The target is the ribosomal processing cysteine protease Prp from an unclassified Oscillospiraceae bacterium.

Target sequence: MIRATVYRRTADQSFKGLRILGHAGYEQYGKDIVCAGVSALVVNLVNAIEQLTDDPIVVQTDEAQGLIEFKFCRQAGHDATLLMQACIMGLEAIQQEHSDYIRLLFKEV

Starting nanobody, numbered sequentially along the chain: QVQLVESGGGLVQAEGSLRLSCLVSGDIEGNNNMGWYRQAPGKQREFVARITVLGLTLYADSVRGRFTISKDNSKKTLYLQMGSLQPEDTAVYYCRLRAVDDYWGQGTQVTVSS

Modelled complex:
């Protein structure tokens, strides 16, 4: 099971970051496409924020745990927010098709 | 406290090669975006190459195919392998690390003679 957590600021619901943790599992149908899809979306999000916006982020990874986590150093601007929304839309679509392999959660912090 | 120290600059003939290093000292949480910039006399500092936290490499058009950026996280070192050097590559080369704050090294001089 992949756990995707979107961090939001309590005061205004702005995005503070994203964490992906875990692996889709070993089983047959859909597992490879879920791992690949989630990885592509999140890796692209991190790279796009770094290349297309001026919003600094801190990133942590751990291959053994299937961990990718990033947090905005300051409040995200418009472009980074739009990139987050696009990534979340993709993760929601994957969850609808493959709910056995991914869970998307929102956490206020 | 974070410091960046560049090395490996010098004088080289056209078509020659150099490898620049940037040692990161101090504690920085997580992996960070790093890059190389350069400034020729009388010109603005310009982007040369960047490597993202997740390993995507990007290059200025003027150096694409000739320069290679890489990093070794275990040694806390960023590299720039410069090949096919031309006199137009003459500049002070700066290492940059972008985190909460922007960190820059002091620069290392690269001079390419014709």
């Amino acid at each position: 099971m992949i756990r995707a957590t979107v961090y939001r600021r309590t005061a205004d619901q702005s995005f503070k970051g994203l964490r992906i943790l875990g692996h889709a599992g070993y089983e047959q149908y859909g597992k490879d496409i879920v791992c690949a899809g989630v990885s592509a979306l999140v890796v692209n999000l991190v790279n796009a924020i770094e290349q297309l916006t001026d919003d600094p982020i801190v990133v942590q990874t751990d291959e053994a745990q299937g961990l990718i986590e990033f947090k905005f150093c300051r409040q995200a601007g418009h472009d980074a927010t739009l990139l987050m929304q696009a990534c979340i839309m993709g993760l929601e679509a994957i969850q609808q098709e493959h709910s056995d392999y991914i869970r998307l959660l929102f956490k206020e912090v | 406290q974070v410091q960046l120290v560049e090395s490996g600059g010098g004088l080289v003939q056209a078509e020659g090669s150099l490898r620049l290093s940037c040692l990161v000292s101090g504690d920085i949480e997580g992996n960070n975006n790093m890059g190389w910039y350069r400034q020729a006399p009388g010109k603005q500092r310009e982007f040369v190459a960047r490597i993202t936290v997740l390993g995507l490499t990007l290059y200025a058009d003027s150096v694409r195919g000739r320069f290679t950026i890489s990093k070794d996280n275990s040694k806390k070192t960023l590299y720039l392998q410069m090949g096919s050097l031309q006199p137009e590559d003459t500049a002070v080369y700066y290492c940059r690390l972008r985190a909460v704050d922007d960190y820059w090294g002091q620069g290392t001089q690269v001079t390419v003679s014709s």

All structures here are predictions, and every effect on binding is computed from their interfaces rather than measured.

Problem: The starting nanobody is the current lead, but it cannot be placed reliably on the target, so its contacts are unknown. What happens with E29P in CDR1 and L56I in CDR2?

Solution: The pair is predicted to impair binding. Proline removes a charge and restricts the backbone, while isoleucine moves a branch closer to it. The mutant's position is also uncertain, so no contact explains the loss.

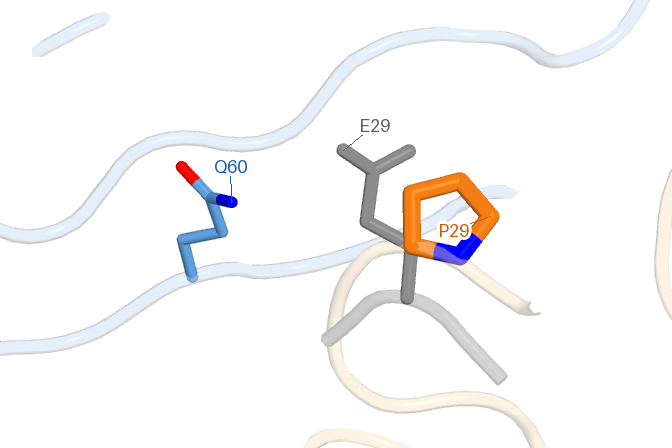
E29P is shown near target Q60, with the old side chain gray, the new one orange and the target's residues blue. Throughout, dashed lines are the polar contacts of just the one model drawn; the text follows the consensus of the predictions, so the two can differ.

Problem: N33 in CDR1 and L56 in CDR2 have no established partners. How does a mutant with N33T and L56F compare?

Solution: These changes are predicted to be about neutral. A different small polar residue and an aromatic ring still leave the binding mode unresolved, and the lead stays.

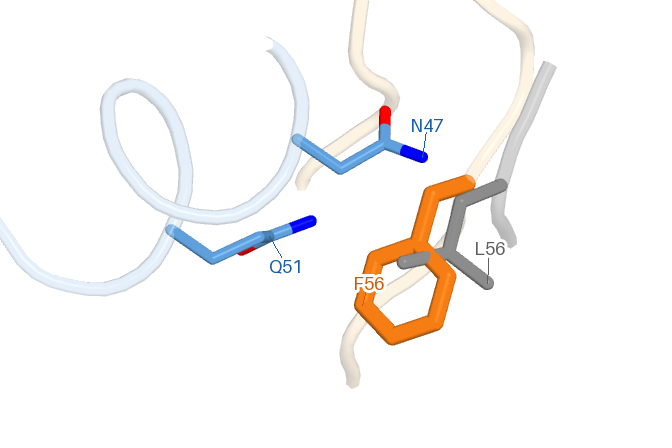
L56F is shown with target N47 and Q51.

Problem: L54I rearranges a hydrophobic side chain in CDR2, and A99Y adds a large ring to CDR3. Neither original residue has known contacts. What is the effect?

Solution: Predicted affinity is roughly unchanged. With no dependable placement, this says little about what either site prefers, and neither change is kept.

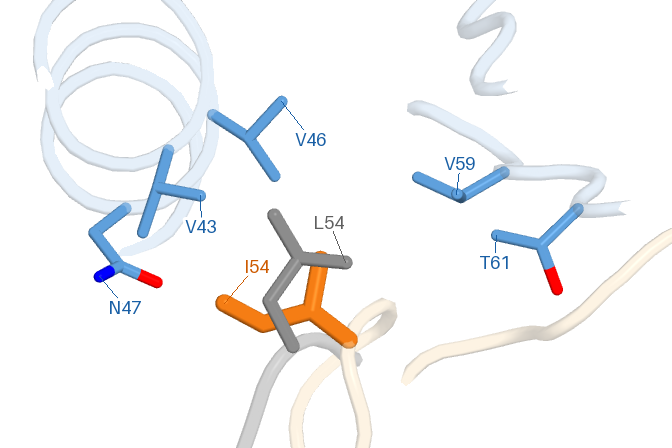
L54I is shown among target V43, V46, N47, V59 and T61.

Problem: V53E puts a negative charge in place of a small hydrophobic CDR2 residue whose partners are unknown. How does the interaction respond?

Solution: The modelled interaction gets weaker. This site may prefer a compact nonpolar side chain, although the complex is too uncertain to show why.

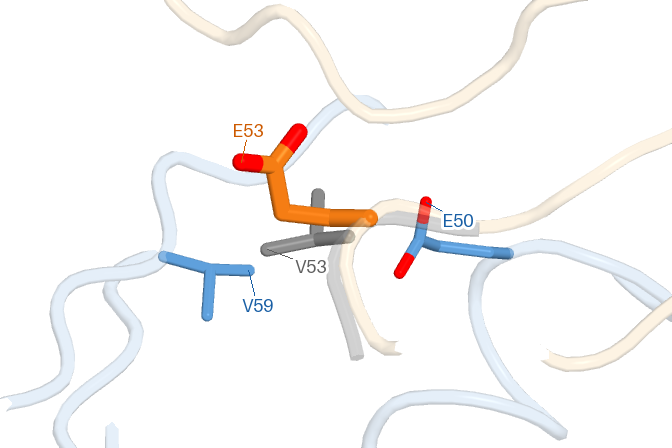
V53E is shown with target E50 and V59.

Problem: L58, also in CDR2, has no assigned contacts. What follows from L58H, which gives it a polar ring?

Solution: This change is predicted to be deleterious. Histidine may suit the site less well than leucine, but there is no trustworthy structure in which to check.

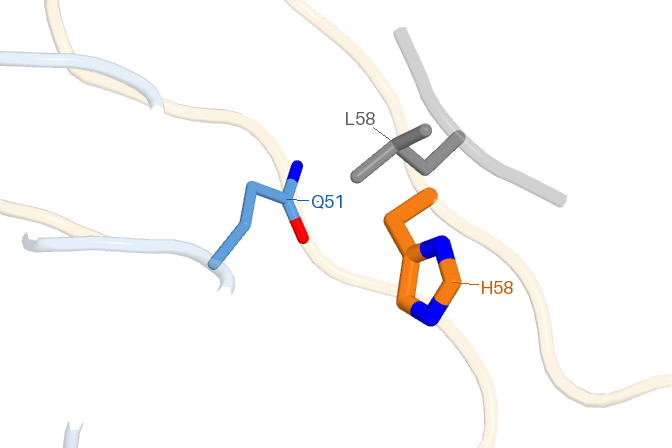
L58H is shown beside target Q51.

Problem: R50S and L54V shorten two CDR2 side chains, both without known partners, and remove a positive charge. How does this mutant fare?

Solution: Predicted affinity is lower. Either residue could have lost useful reach, but the binding mode remains unsettled and the effects cannot be separated. The starting design is still the lead.

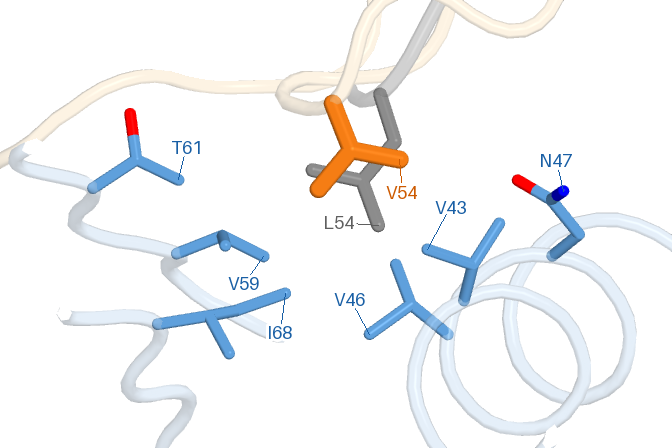
L54V is shown among target V43, V46, N47, V59, T61 and I68.

Problem: N32R lengthens a CDR1 side chain and makes it positive, while D102P replaces an acidic CDR3 residue with proline. Neither old residue has defined contacts. What do they do together?

Solution: They are predicted to improve binding, and this mutant becomes the current lead. The nanobody now takes a credible position on the target. Its R32 rests against V58 on a target strand, while P102 makes no lasting contact.

Arginine's long hydrocarbon stem can cover a valine, and proline may shape CDR3. The pair also makes the binder more positive, which could suit a target surface bearing E50, D54 and D55. Neither change can be credited alone.

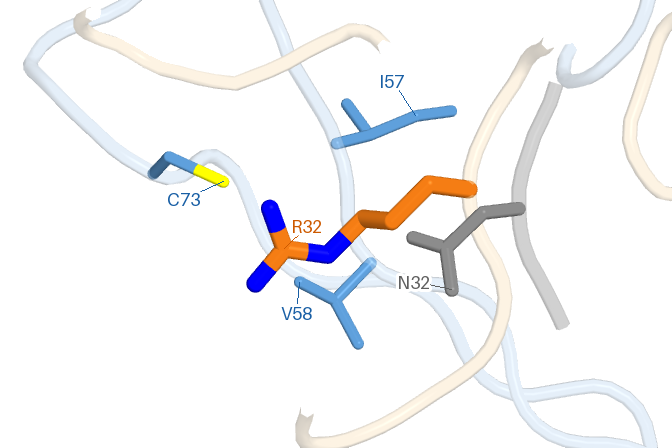
N32R is shown with target I57, V58 and C73.

Problem: In the current lead, R32 lies against target V58, and binder L58 only grazes Q51 on a target helix. What comes of R32Q with L58F?

Solution: The modelled interaction gets weaker. F58 does settle against target Q51, and the backbone of binder V100 gains a hydrogen bond to target R74. However, Q32 has no steady partner. Backbone hydrogen bonds from binder N33 to target E50 and from binder L56 to target Q51 disappear, as does the packing of binder R98 on target P56. The local gains apparently fail to offset a wider shift, and the lead stays.

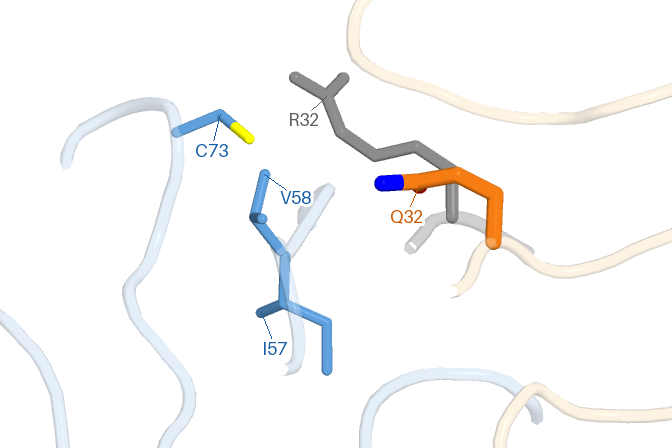
R32Q is shown with target I57, V58 and C73.

Problem: Binder R50 hydrogen-bonds to target Q51. Binder V53 touches target E50 and V59, and its backbone hydrogen-bonds to that glutamate. What is expected of R50A with V53M?

Solution: The pair is predicted to impair binding severely, and the nanobody loses its defined position. Alanine cannot supply arginine's hydrogen bond, and methionine may be too long for the space between the target's helix and strand. Either would fit the earlier losses involving R50S and V53E.

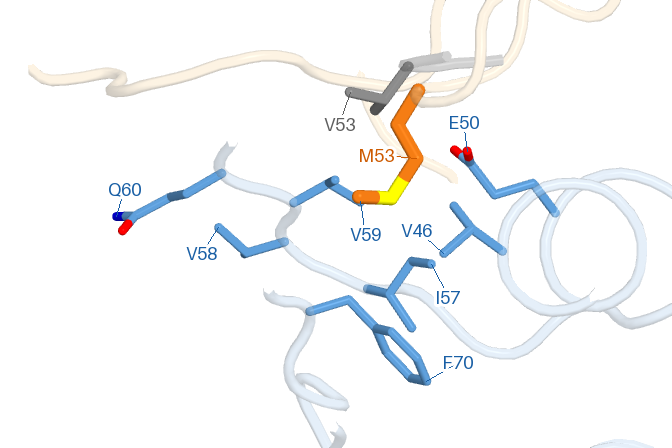
V53M, laid onto the earlier design's pose, is shown among target V46, E50, I57, V58, V59 and F70.

Problem: Binder L58 brushes target Q51, and binder A99 just reaches P56 in a target loop. What happens when L58F and A99M enlarge both?

Solution: Predicted affinity is far lower, with no reliable placement left. A light contact need not mean there is spare room, so crowding is one possibility. L58F has now appeared in two mutants with weaker predicted binding, though never alone.

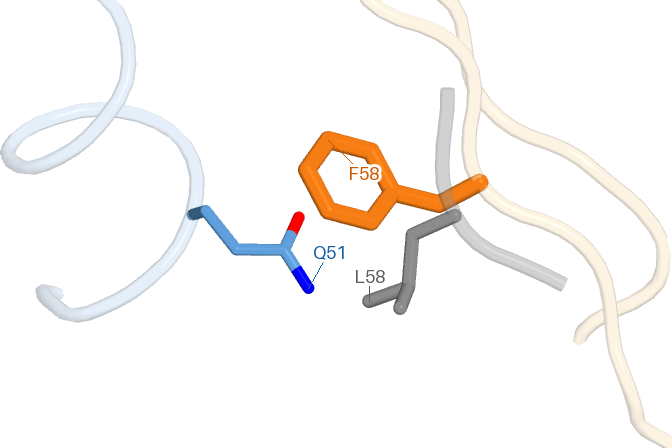
L58F is shown next to target Q51.

Problem: Binder N31 forms a backbone-to-backbone hydrogen bond with V59 on the target strand, and binder R50 bonds to target Q51. How do N31H and R50I affect the complex?

Solution: This combination is predicted to be strongly deleterious, and the binding mode becomes uncertain. Isoleucine has no polar group to offer the glutamine, and histidine might disturb the backbone pairing. Every mutant lacking R50 has fared worse, but each also carries a second change.

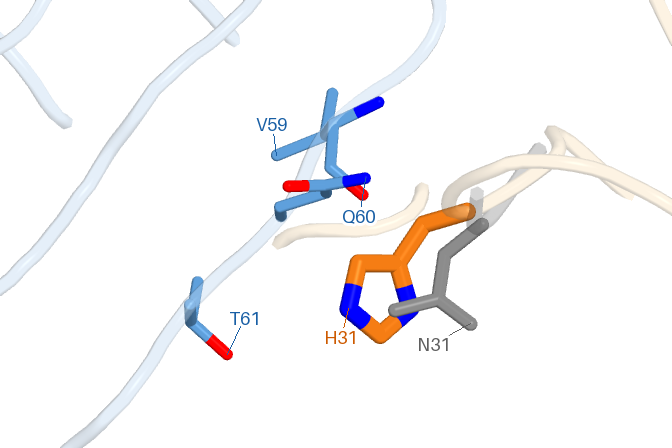
N31H, laid onto the earlier design's pose, is shown with target V59, Q60 and T61.

Problem: Binder G30 skims target V58, V59 and Q60. Binder N33 lies against target E50 and hydrogen-bonds to it through both backbone and side chain. What results from G30D with N33L?

Solution: The modelled interaction gets much stronger, and both changes enter the current lead. D30 leans on target V58. L33 gives up the side-chain hydrogen bond but keeps the backbone bond and the packing with target E50, while binder R98 gains contact with target D54.

The side-chain bond is evidently dispensable in this setting. Leucine may fit well along the glutamate's nonpolar stem, though the gain belongs to the pair.

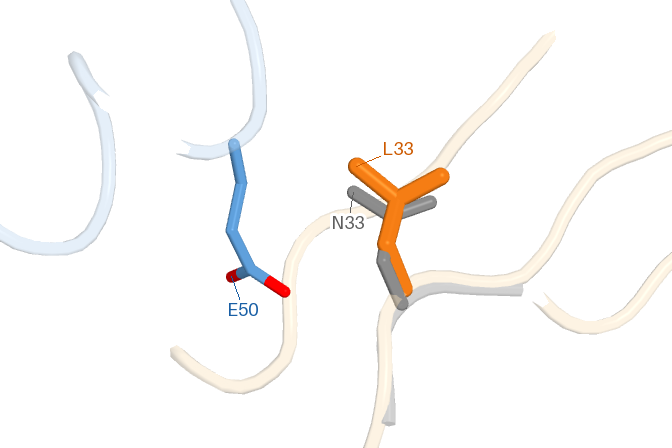
N33L is shown against target E50.

Problem: Binder N31 still pairs with target V59 through their backbones. What does N31V do on its own?

Solution: It is predicted to impair binding greatly. V31 holds no steady contact, and binder R98 also comes away from target P56. A backbone bond can depend on the side chain, because the side chain influences the loop's shape. Asparagine readily adopts turn conformations that the branched valine disfavors, which may be the cause here. The lead keeps N31.

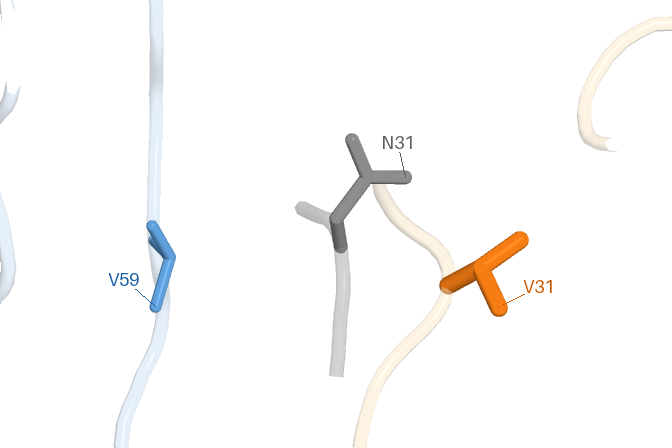
N31V is shown beside target V59.

Problem: Binder V53 contacts target E50 and V59. In CDR3, R98 hydrogen-bonds to the backbone of target E50 and T53 and lies across target D54 and P56. How does V53A with R98P compare?

Solution: Predicted affinity drops sharply, and the nanobody can no longer be placed with confidence. Proline cannot donate hydrogen bonds where the target's helix runs into a loop, and it may bend CDR3. Alanine offers less packing surface than valine. Both are plausible causes, and neither change is kept.

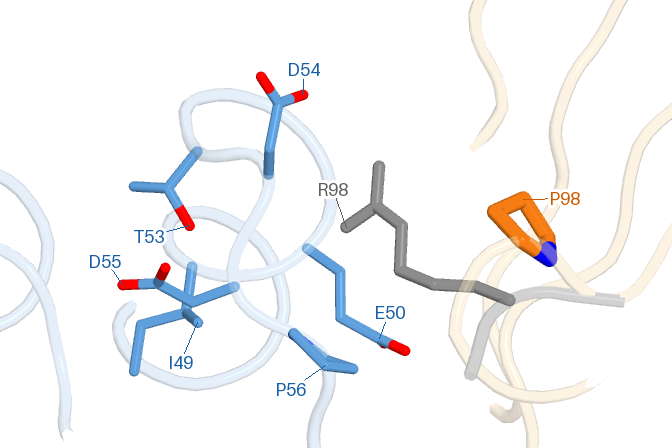
R98P, laid onto the earlier design's pose, is shown with target I49, E50, T53, D54, D55 and P56.

Problem: Binder D30 rests on target V58. What happens when D30L replaces its charge with a hydrophobic group of similar size?

Solution: The change is predicted to be beneficial and joins the current lead. L30 itself has no persistent target contact. Instead, binder N31 now lies against target V58, while binder V53 loses its packing on target E50. The benefit seems indirect, perhaps from a resettled CDR1 or one less negative charge near an acidic surface. The contacts alone do not establish the reason.

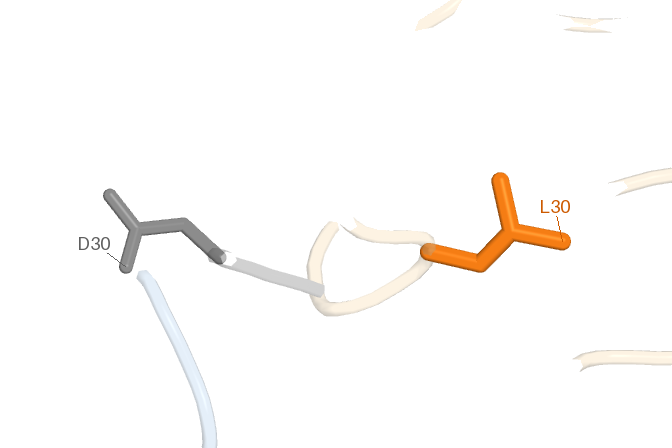
D30L is shown with the old binder laid onto the new pose and no target residue close enough to draw.

Problem: Binder T52 hydrogen-bonds to target N47 and nestles against N47, E50 and Q51 on the target helix. What is the effect of T52N, another small polar residue?

Solution: The modelled interaction gets much weaker. N52 bonds to both target N47 and E50, but packs only against E50. The backbones of binder L33 and V53 lose their bonds to target E50, and binder R50 stops packing on target Q51. The longer amide probably displaces neighbors that compact threonine accommodates, so its new hydrogen bond comes at a high price. T52 stays.

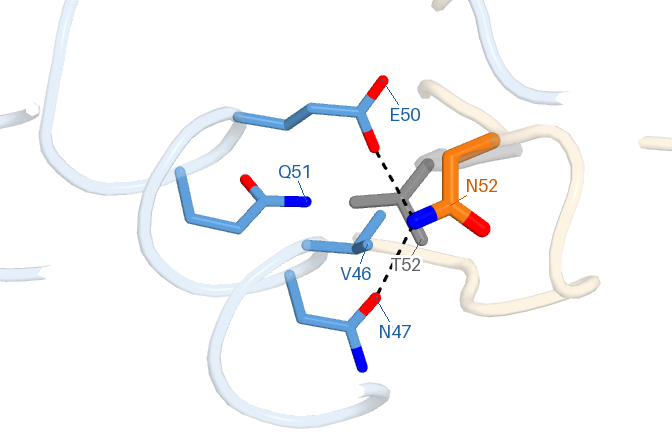
T52N is shown with target V46, N47, E50 and Q51.

Problem: Binder L33 packs against target E50 and bonds to it through the backbone, while V100 in CDR3 touches C73 in a target loop. What follows from L33P with V100A?

Solution: These changes are predicted to be highly deleterious, leaving no dependable binding mode. Proline lacks the backbone NH that a hydrogen bond to glutamate would use, and alanine may fall short of the cysteine. Their separate effects are unknown, and the lead stands.

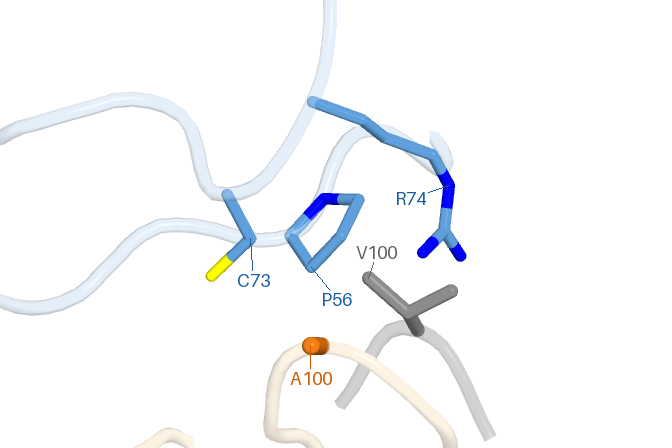
V100A is shown with target P56, C73 and R74.

The best design overall is the lead reached with D30L. It differs from the start by G30L, N32R, N33L and D102P, and has a confidently modelled interface with far higher predicted affinity.

Final sequence: QVQLVESGGGLVQAEGSLRLSCLVSGDIELNRLMGWYRQAPGKQREFVARITVLGLTLYADSVRGRFTISKDNSKKTLYLQMGSLQPEDTAVYYCRLRAVDPYWGQGTQVTVSS

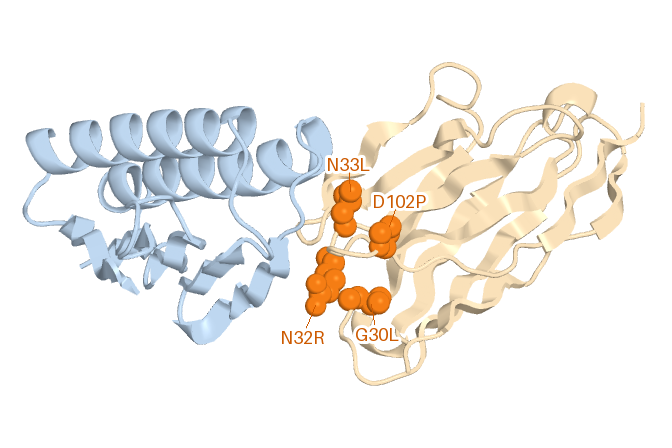
The final complex is shown with the target pale blue, the binder pale orange and the side chains that differ from the start as orange spheres.

The predictions favor a binder that grips the target helix from V43 to Q51 along with the neighboring loops and strand. Target E50 is central, taking backbone hydrogen bonds from binder L33 and V53. On the helix, the favored arrangement has compact, polar T52 bonding to target N47, long R50 bonding to target Q51, and binder leucines 54, 56 and 58 covering target V43 and V46, N47, and Q51, respectively.

At the strand, binder N31 pairs with the backbone of target V59, small nonpolar V53 packs on the same residue, and binder N31 and R32 cover target V58. At the loops, binder R98 reaches the backbone of target E50 and T53 and spans target D54 and P56, while hydrophobic V100 meets target C73. Binder position 30 does better with leucine than aspartate, without needing a direct contact.

The clearest changes to avoid, each tested alone, are N31V and T52N, followed by V53E and L58H. Paired changes also argue against removing binder arginines 32, 50 or 98, or placing proline at 33 or 98. Above all, the predictions favor side chains that preserve the backbone hydrogen bonds over those that add a local contact at their expense.